# Mutating a minibinder against an Alphaproteobacteria thioesterase

Target thioesterase: MTLAKVQGLIASGGTPPIGETLGFRLVDAGDGWAAFEGVPGPEHYNPMGTVHGGYAATLLDSACGIAVVTKLADDQAMTTLELKTSYLKAMTGTTGTVRAEGRVISIGRRVAYTEASLTDEAGRLLATASSTLLVMGA

Starting binder: GPWEVEADLEVEEDQTVNVVVVIEDGEVTVAVWPEGSEMEEFDIPAEEVSIVVEDEAVFRLPVPAGENAIVTFPGVEITVEPDGDRMHVRVREV

Co-folded model of the target and the binder:
């Protein structure tokens, strides 16, 4: 998959299947970056009544992964080796739209390193991530 | 072989140095970088690898700035040592 195919997916209103499951969408991408948006709600809560950290982590992981995909040739694939997240502010059903933006920091033949941030509509930082990915040939 | 790669990294006090070793199809790739910074990648082709311990493997070692590490994985030794505001990384076949 390539940048052009990612942008084609966006233009057709598509999103990766995990985004359909969790109710978030791929909204934009460029060379070495991607953005996802979602609106968290009570369906995403942990038992304590705030948005599960896994919701944020999935948005951040998706942004990092698609950011790498935009750098790949059609015969390449990738897989996540590590995702590290830091949670800065809790989310609830009143948080509104959140945006995860991921960027490739470095990419070589076999390894990619990415970073991502999750922000609310006011631009406040909610969480961050770094991720290491393996690049695989066809 | 035996192969060896070295890197000297400028690091900030709160950074972590990442070392990743990928073994696949008789080849070895080593990637080294301070978190938040550019990565350096070394490719060792199969003809330069003397020891075949794993068909496929990925080893990952994070080391906080200022810390020492000597870690042995199957067929690979990773050494990370602080040197002032730098970190010296050595990865070698064992």
């Amino acid at each position: 998959m390539t940048l052009a195919k990612v942008q084609g997916l966006i233009a057709s209103g598509g999103t990766p299947p995990i985004g359909e499951t969790l109710g978030f969408r791929l909204v934009d991408a460029g060379d070495g970056w991607a953005a996802f948006e979602g609106v968290p709600g009570p369906e995403h809560y942990n038992p304590m009544g705030t948005v599960h950290g896994g919701y944020a982590a999935t948005l951040l992981d998706s942004a990092c992964g698609i950011a790498v995909v935009t750098k790949l040739a059609d015969d390449q694939a990738m897989t996540t080796l590590e995702l590290k997240t830091s949670y800065l502010k809790a989310m609830t059903g009143t948080t509104g739209t959140v945006r995860a933006e991921g960027r490739v920091i470095s990419i070589g033949r076999r390894v990619a390193y990415t970073e991502a941030s999750l922000t609310d509509e006011a631009g406040r930082l909610l969480a961050t991530a770094s991720s290491t990915l393996l690049v695989m040939g066809a | 072989g035996p192969w060896e790669v070295e890197a000297d990294l400028e690091v900030e006090e709160d950074q972590t140095v990442n070392v990743v070793v990928v073994i696949e199809d008789g080849e070895v790739t080593v990637a080294v970088w301070p978190e938040g910074s550019e990565m350096e990648e070394f490719d060792i082709p199969a003809e330069e690898v003397s020891i075949v311990v794993e068909d496929e493997a990925v080893f990952r070692l994070p080391v906080p700035a200022g810390e020492n590490a000597i870690v042995t994985f199957p067929g690979v030794e990773i050494t990370v040592e602080p040197d002032g505001d730098r970190m010296h990384v050595r990865v070698r076949e064992v």

All structures and outcomes here are computed, not measured by experiment.

## Step 1

Binder M39 touches target S106, I107 and V111, while binder V58 and R60 meet target L81 and E82, respectively. Is the M39R, V58G, R60S variant expected to bind less well than the starting sequence?

Yes, much weaker binding is predicted. No reliable complex emerges, so the cause is unresolved. The starting binder remains the parent sequence.

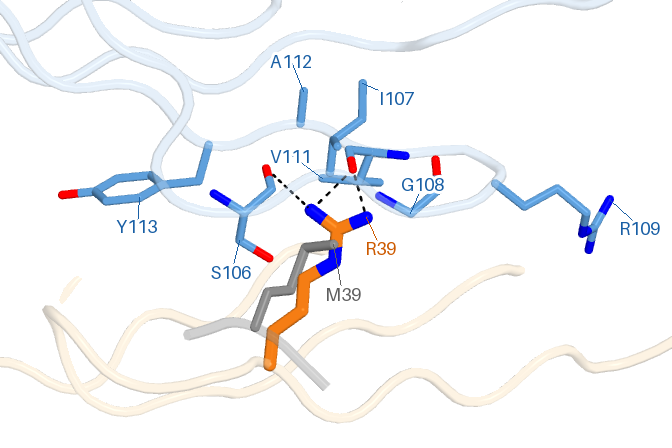
M39R near target S106, I107 and V111, with the old side chain gray, the new orange and target residues blue. Dashes in these pictures mark polar contacts in a single prediction; the description keeps to bonds found in a majority of the models.

## Step 2

Binder E24 and E27 form salt bridges with target R110 and R109, respectively; binder E41 hydrogen-bonds to the target backbone from R109 to V111. Do E24R, E27V and E41D help or harm predicted binding?

They greatly harm predicted binding, leaving no dependable arrangement. Removing acids beside two arginines plausibly contributes.

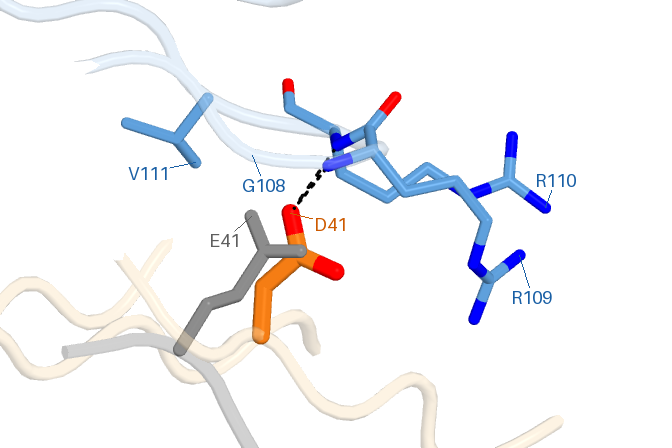
E41D beside target G108 through V111.

## Step 3

Binder V22 rests on target L134, while binder E27 and E41 engage the target's R109 loop. Suppose V22R, E27L and E41L are introduced. What happens to binding?

It is predicted to weaken sharply. The binder's placement becomes uncertain, perhaps because leucine cannot replace either glutamate's polar bonds.

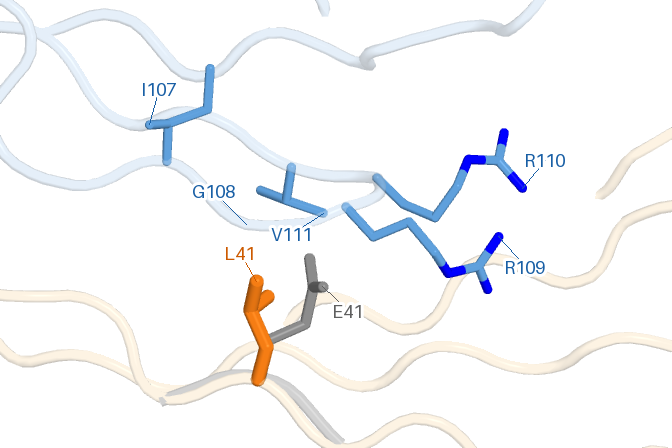
E41L, overlaid on the earlier design's pose, near target G108 through V111.

## Step 4

Binder E41 accepts hydrogen bonds from the target loop's backbone. Does E41R alone strengthen or weaken the complex?

It greatly weakens the predicted complex, and no trustworthy geometry remains. Arginine presumably cannot accept those bonds and repels target R109 and R110.

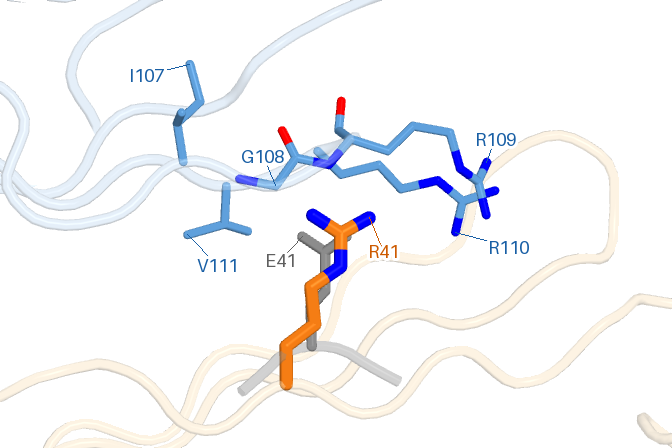
E41R near target R109, R110 and V111.

## Step 5

Binder V22 touches target L134; binder N18 and E56 have no consistent partners. After N18R, V22I and E56L, how well does the binder bind?

It is predicted to bind better, and all three enter the parent sequence. R18 pairs with target E82, though near the target's positive K84; I22 contacts target R110 and L134; L56 grazes target L134. The salt bridge and fuller packing may both help.

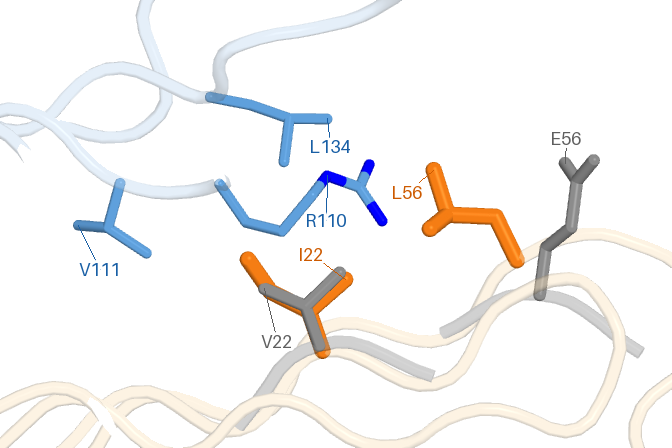
V22I and E56L near target R110, V111 and L134.

## Step 6

Binder W33 covers target V111, Y113 and T132, binder E38 hydrogen-bonds to target S106, and binder V94 has no steady partner. Would weaker binding be expected with W33F, E38D and V94L?

Yes, weaker binding is predicted. F33 retains only target Y113, D38 skims target I105 and S106, and L94 stays unengaged. The smaller side chains probably lack reach.

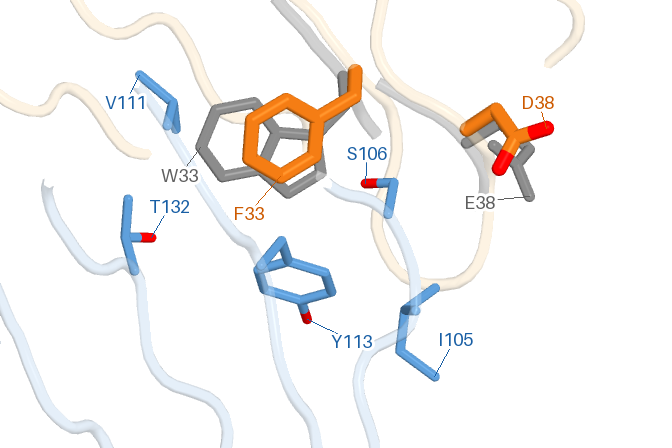
W33F and E38D near target S106, V111, Y113 and T132.

## Step 7

Binder E27 pairs with target R109, while binder W33 and M39 both lean on target V111. Do E27D, W33Q and M39Q help or harm?

They harm predicted binding. D27 disengages, Q33 keeps only target Y113, and Q39 holds target S106 while hydrogen-bonding to the target's V111 backbone. Lost nonpolar packing, including at binder I22, may outweigh the new polar bonds.

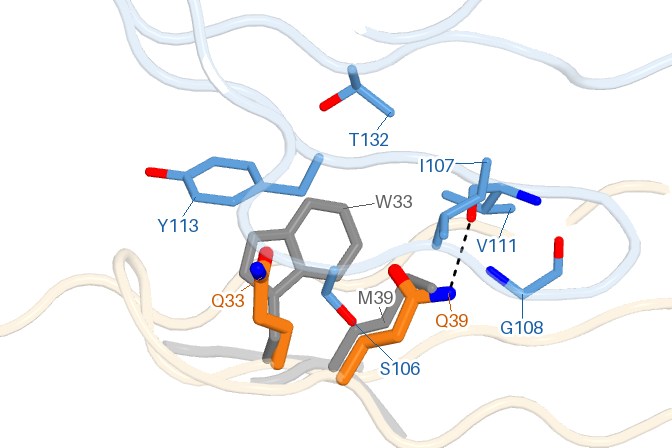
M39Q and W33Q near target S106, V111 and Y113.

## Step 8

Binder I22 contacts target R110 and L134; binder E38 and R60 hydrogen-bond to target S106 and the L81 backbone, respectively. Suppose I22L, E38Q and R60Y are introduced. What happens?

Binding is expected to weaken. L22 keeps both partners, Q38 bonds to target S106 and the I105 backbone, and Y60 lies against target E82. These contacts do not explain the decline.

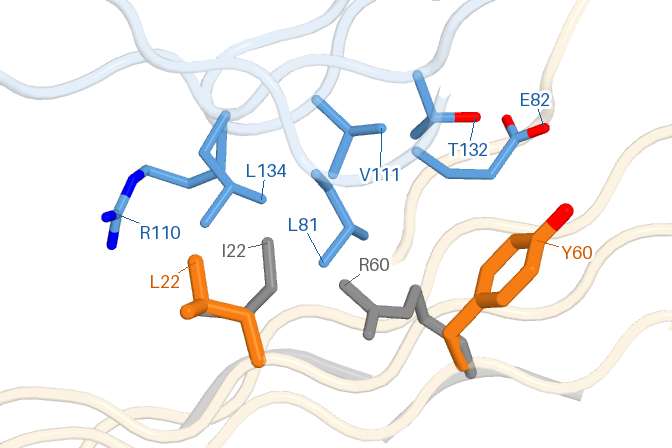
I22L and R60Y near target L81, E82, R110 and L134.

## Step 9

Binder M39 touches target S106, I107 and V111. Does M39L strengthen or weaken the complex?

It strengthens the predicted complex and joins the parent sequence. L39 keeps the backbone hydrogen bond to target S106 and still contacts target S106 and V111. Binder E38 now nestles against target S106, while binder E27 loses its salt bridge. The contacts offer no clear explanation, though less flexible leucine may cost less to immobilize.

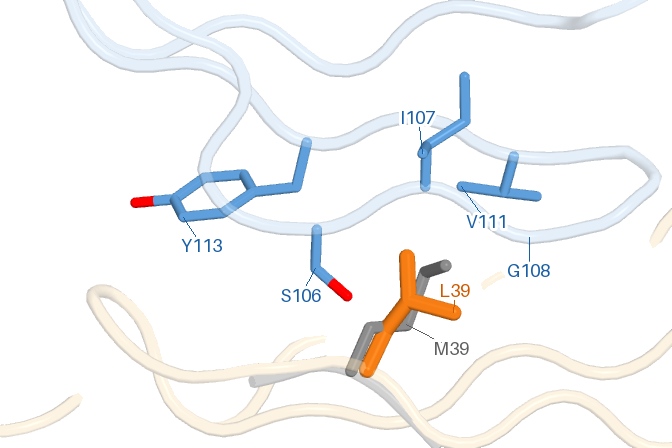
M39L near target S106, I107 and V111.

## Step 10

Binder V20 grazes target V111 and T132, binder W33 covers both plus target Y113, and binder E38 meets target S106. After V20W, W33M and E38L, how well does the binder bind?

It is predicted to bind far less well. W20 reaches target L81, E82 and T132, but M33 retains only target Y113 and L38 makes marginal contact. The new tryptophan apparently cannot offset these losses.

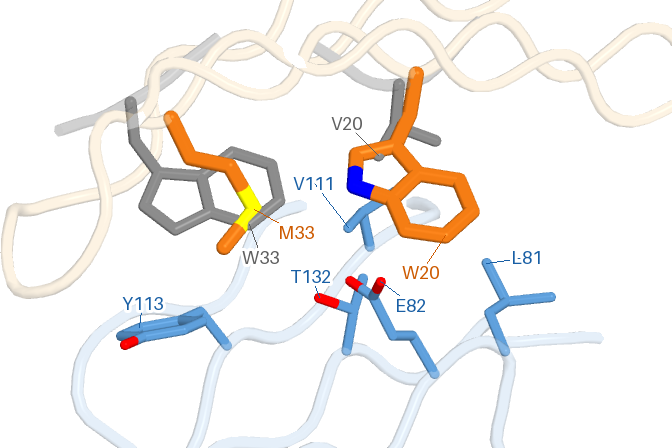
W33M and V20W near target L81, E82, Y113 and T132.

## Step 11

Binder I22 contacts target R110 and L134, binder L39 meets target S106 and V111, and binder R60 skims target L81 and E82. Would weaker binding be predicted with I22A, L39V and R60L?

Yes, weaker binding is expected. V39 keeps its partners and L60 meets target E82 and T132, but A22 scarcely reaches target L134. Alanine's small size is a plausible cause.

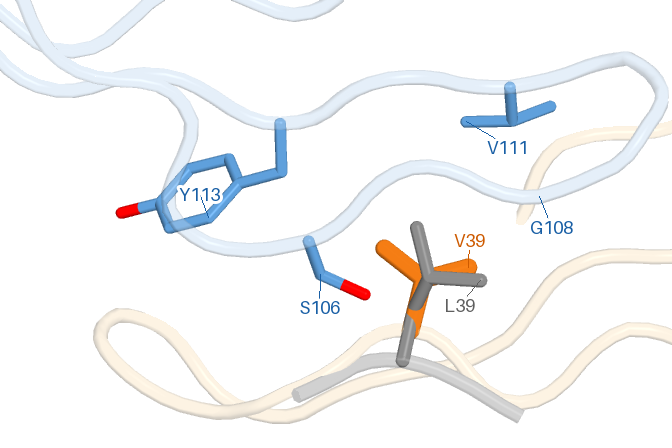
L39V near target S106 and V111.

## Step 12

Binder R18 pairs with target E82, binder G36 bonds through its backbone to target Y113, and binder E41 grips the target's R109 loop. Do R18Y, G36F and E41N help or harm?

They severely harm predicted binding. F36 keeps its bond and adds target E115, but Y18 disengages and N41 merely brushes target G108. Losing both charged anchors probably matters most.

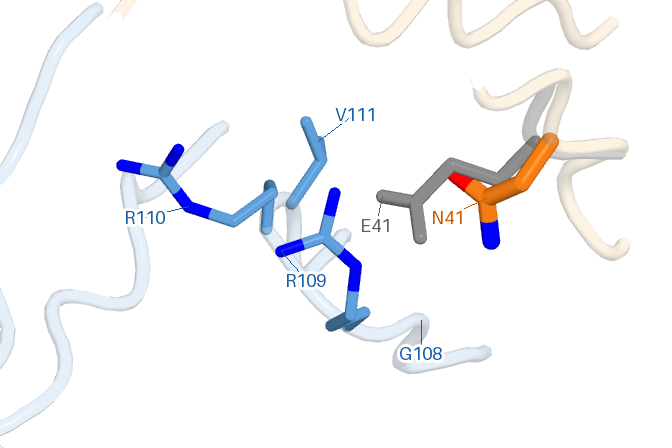
E41N beside target G108 through V111.

## Step 13

Binder W33 spans target V111, Y113 and T132, binder D43 pairs with target R109, and binder V58 touches target L81. Suppose W33L, D43Y and V58Y are introduced. What happens?

Predicted binding weakens greatly. Y58 keeps its partner, but L33 retains only target Y113, and target R109 loses its bonds to binder positions 29 and 43. Both losses likely contribute.

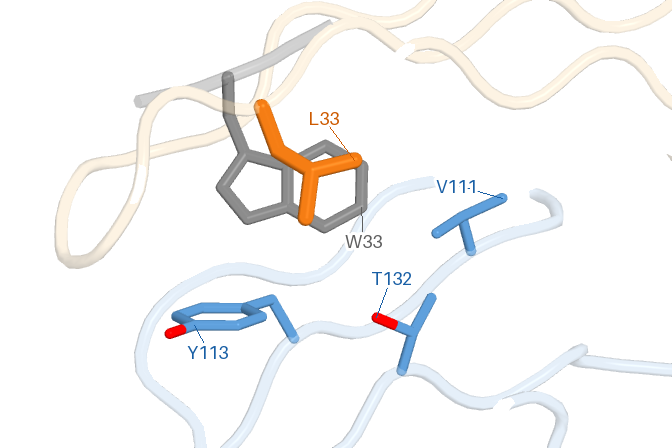
W33L near target V111, Y113 and T132.

## Step 14

Binder I22 sits against target R110 and L134. Does I22D strengthen or weaken the complex?

It greatly weakens the modelled complex. D22 gains a salt bridge with target R110 but gives up the packing. This suggests that the site needs nonpolar bulk, and that charge pairing cannot repay stripping water from aspartate.

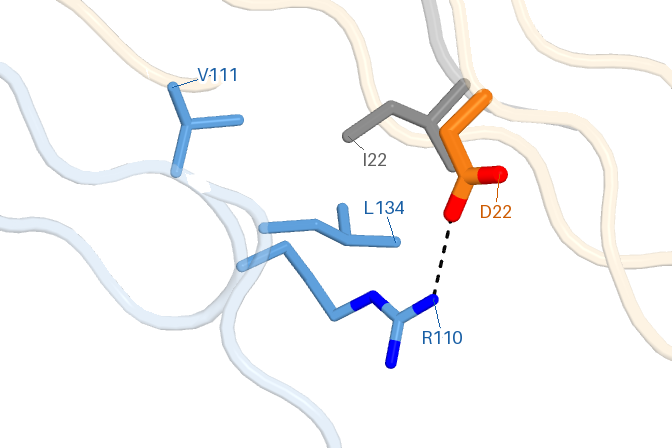
I22D near target R110, V111 and L134.

## Step 15

Binder E38 rests against target S106. After E38M, how well does the binder bind?

It is expected to bind about as well as before, so the parent sequence keeps E38. M38 makes the same contact, suggesting that charge matters little here.

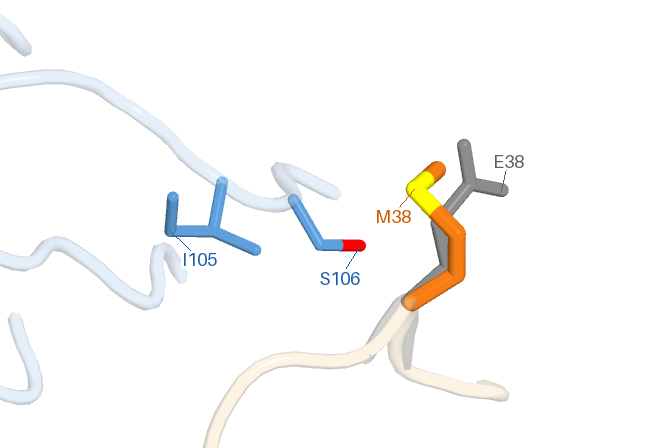
E38M beside target I105 and S106.

## Step 16

Binder W33 covers target V111, Y113 and T132; binder E35 skims target K84, Y113 and S130; binder L39 holds target S106 and V111. Is weaker binding expected with W33F, E35D and L39M?

Yes, much weaker binding is predicted. F33 meets target S106 and Y113, D35 remains peripheral, and M39 lies along target S106 to G108 and V111. Binder positions 36 and 39 lose their backbone hydrogen bonds, possibly because their loop shifts.

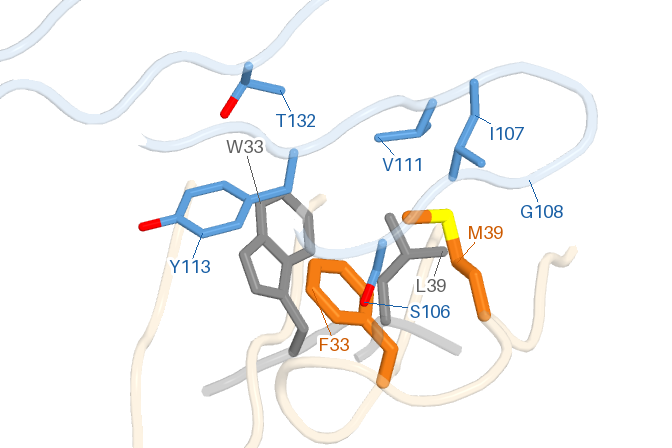
L39M and W33F near target S106, V111 and Y113.

## Step 17

Binder E24 pairs with target R110, binder E27 brushes target R109, and binder R60 grazes target L81 and E82. Do E24R, E27D and R60E help or harm?

They greatly harm predicted binding. D27 takes over the salt bridge as R24 meets target M136, but E60 sits against the target's negative E82, and binder T29 loses its hydrogen bond. Both charge reversals plausibly contribute.

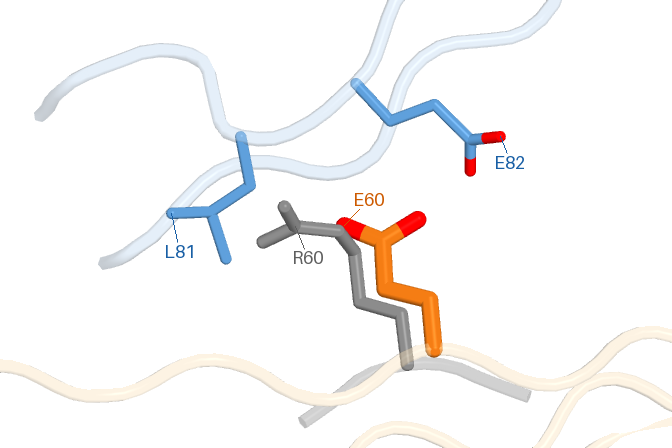
R60E beside target L81 and E82.

## Step 18

Binder I22 contacts target R110 and L134, binder E38 meets target S106, and binder D43 pairs with target R109. Suppose I22N, E38H and D43W are introduced. What happens?

Predicted binding falls sharply. N22 and H38 make only glancing contacts, W43 lies on target R109 without a salt bridge, and binder E24 and T29 lose their polar bonds. A looser hold on the target's arginines seems responsible.

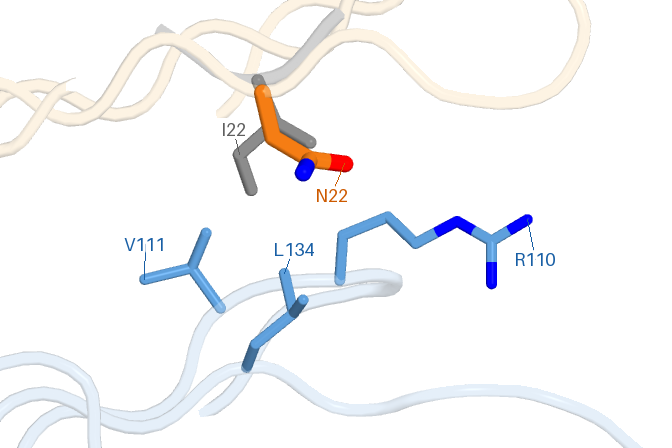
I22N near target R110, V111 and L134.

## Step 19

Binder R60 grazes target L81 and E82; binder E40 and T72 lack steady partners. Do E40Q, R60I and T72E strengthen or weaken the complex?

They strengthen the predicted complex, and all three are kept. I60 settles against target L81 and E82, while Q40 and E72 remain unengaged. Closer packing may help, though the step does not separate it from the charge changes.

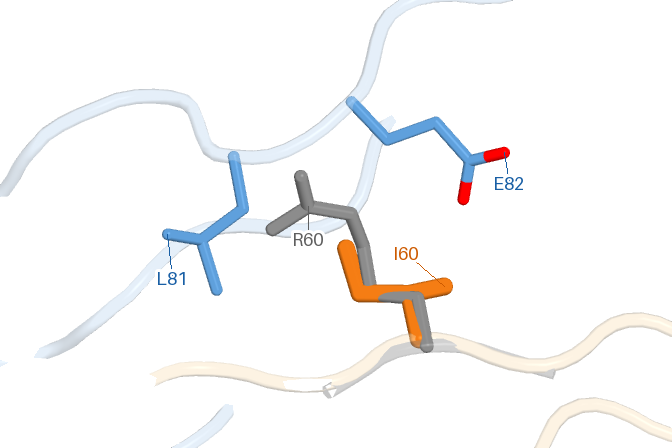
R60I beside target L81 and E82.

## What the predictions favor

The best design carries N18R, V22I, M39L, E40Q, E56L, R60I and T72E, and is predicted to bind far better than the start.

Final binder: GPWEVEADLEVEEDQTVRVVVIIEDGEVTVAVWPEGSELQEFDIPAEEVSIVVEDLAVFILPVPAGENAIVEFPGVEITVEPDGDRMHVRVREV

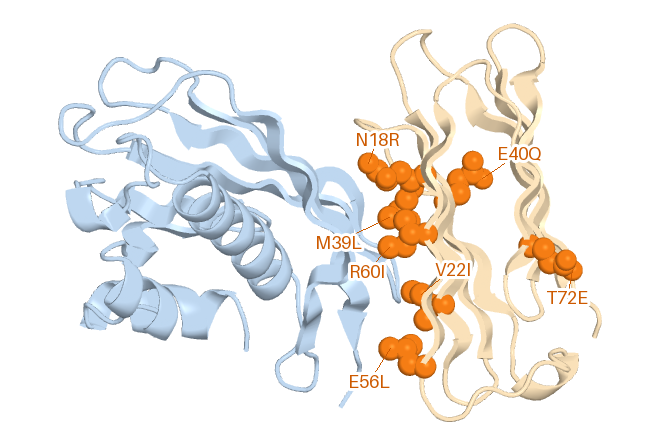
The final complex, with the target pale blue, the binder pale orange and side chains changed from the start as orange spheres.

Around the target's R109 and R110 loop, the predictions favor acidic and polar binder residues: E41 for the backbone, E24 and D43 for salt bridges, and T29 for a hydrogen bond. Across the target's strands they favor nonpolar binder residues: broad W33, mid-sized I22 and L39, and supporting A31, V58 and I60. Binder R18 pairs with target E82, while the backbones of binder G36 and L39 bond to target Y113 and S106. Binder position 38 tolerates methionine.

Single mutations support the binder's E41, I22 and L39; the other preferences are inferred from grouped mutations or contacts alone. The predictions disfavor replacing binder E41, shrinking W33, making position 22 small or polar, and placing like charges against the target's arginines or E82.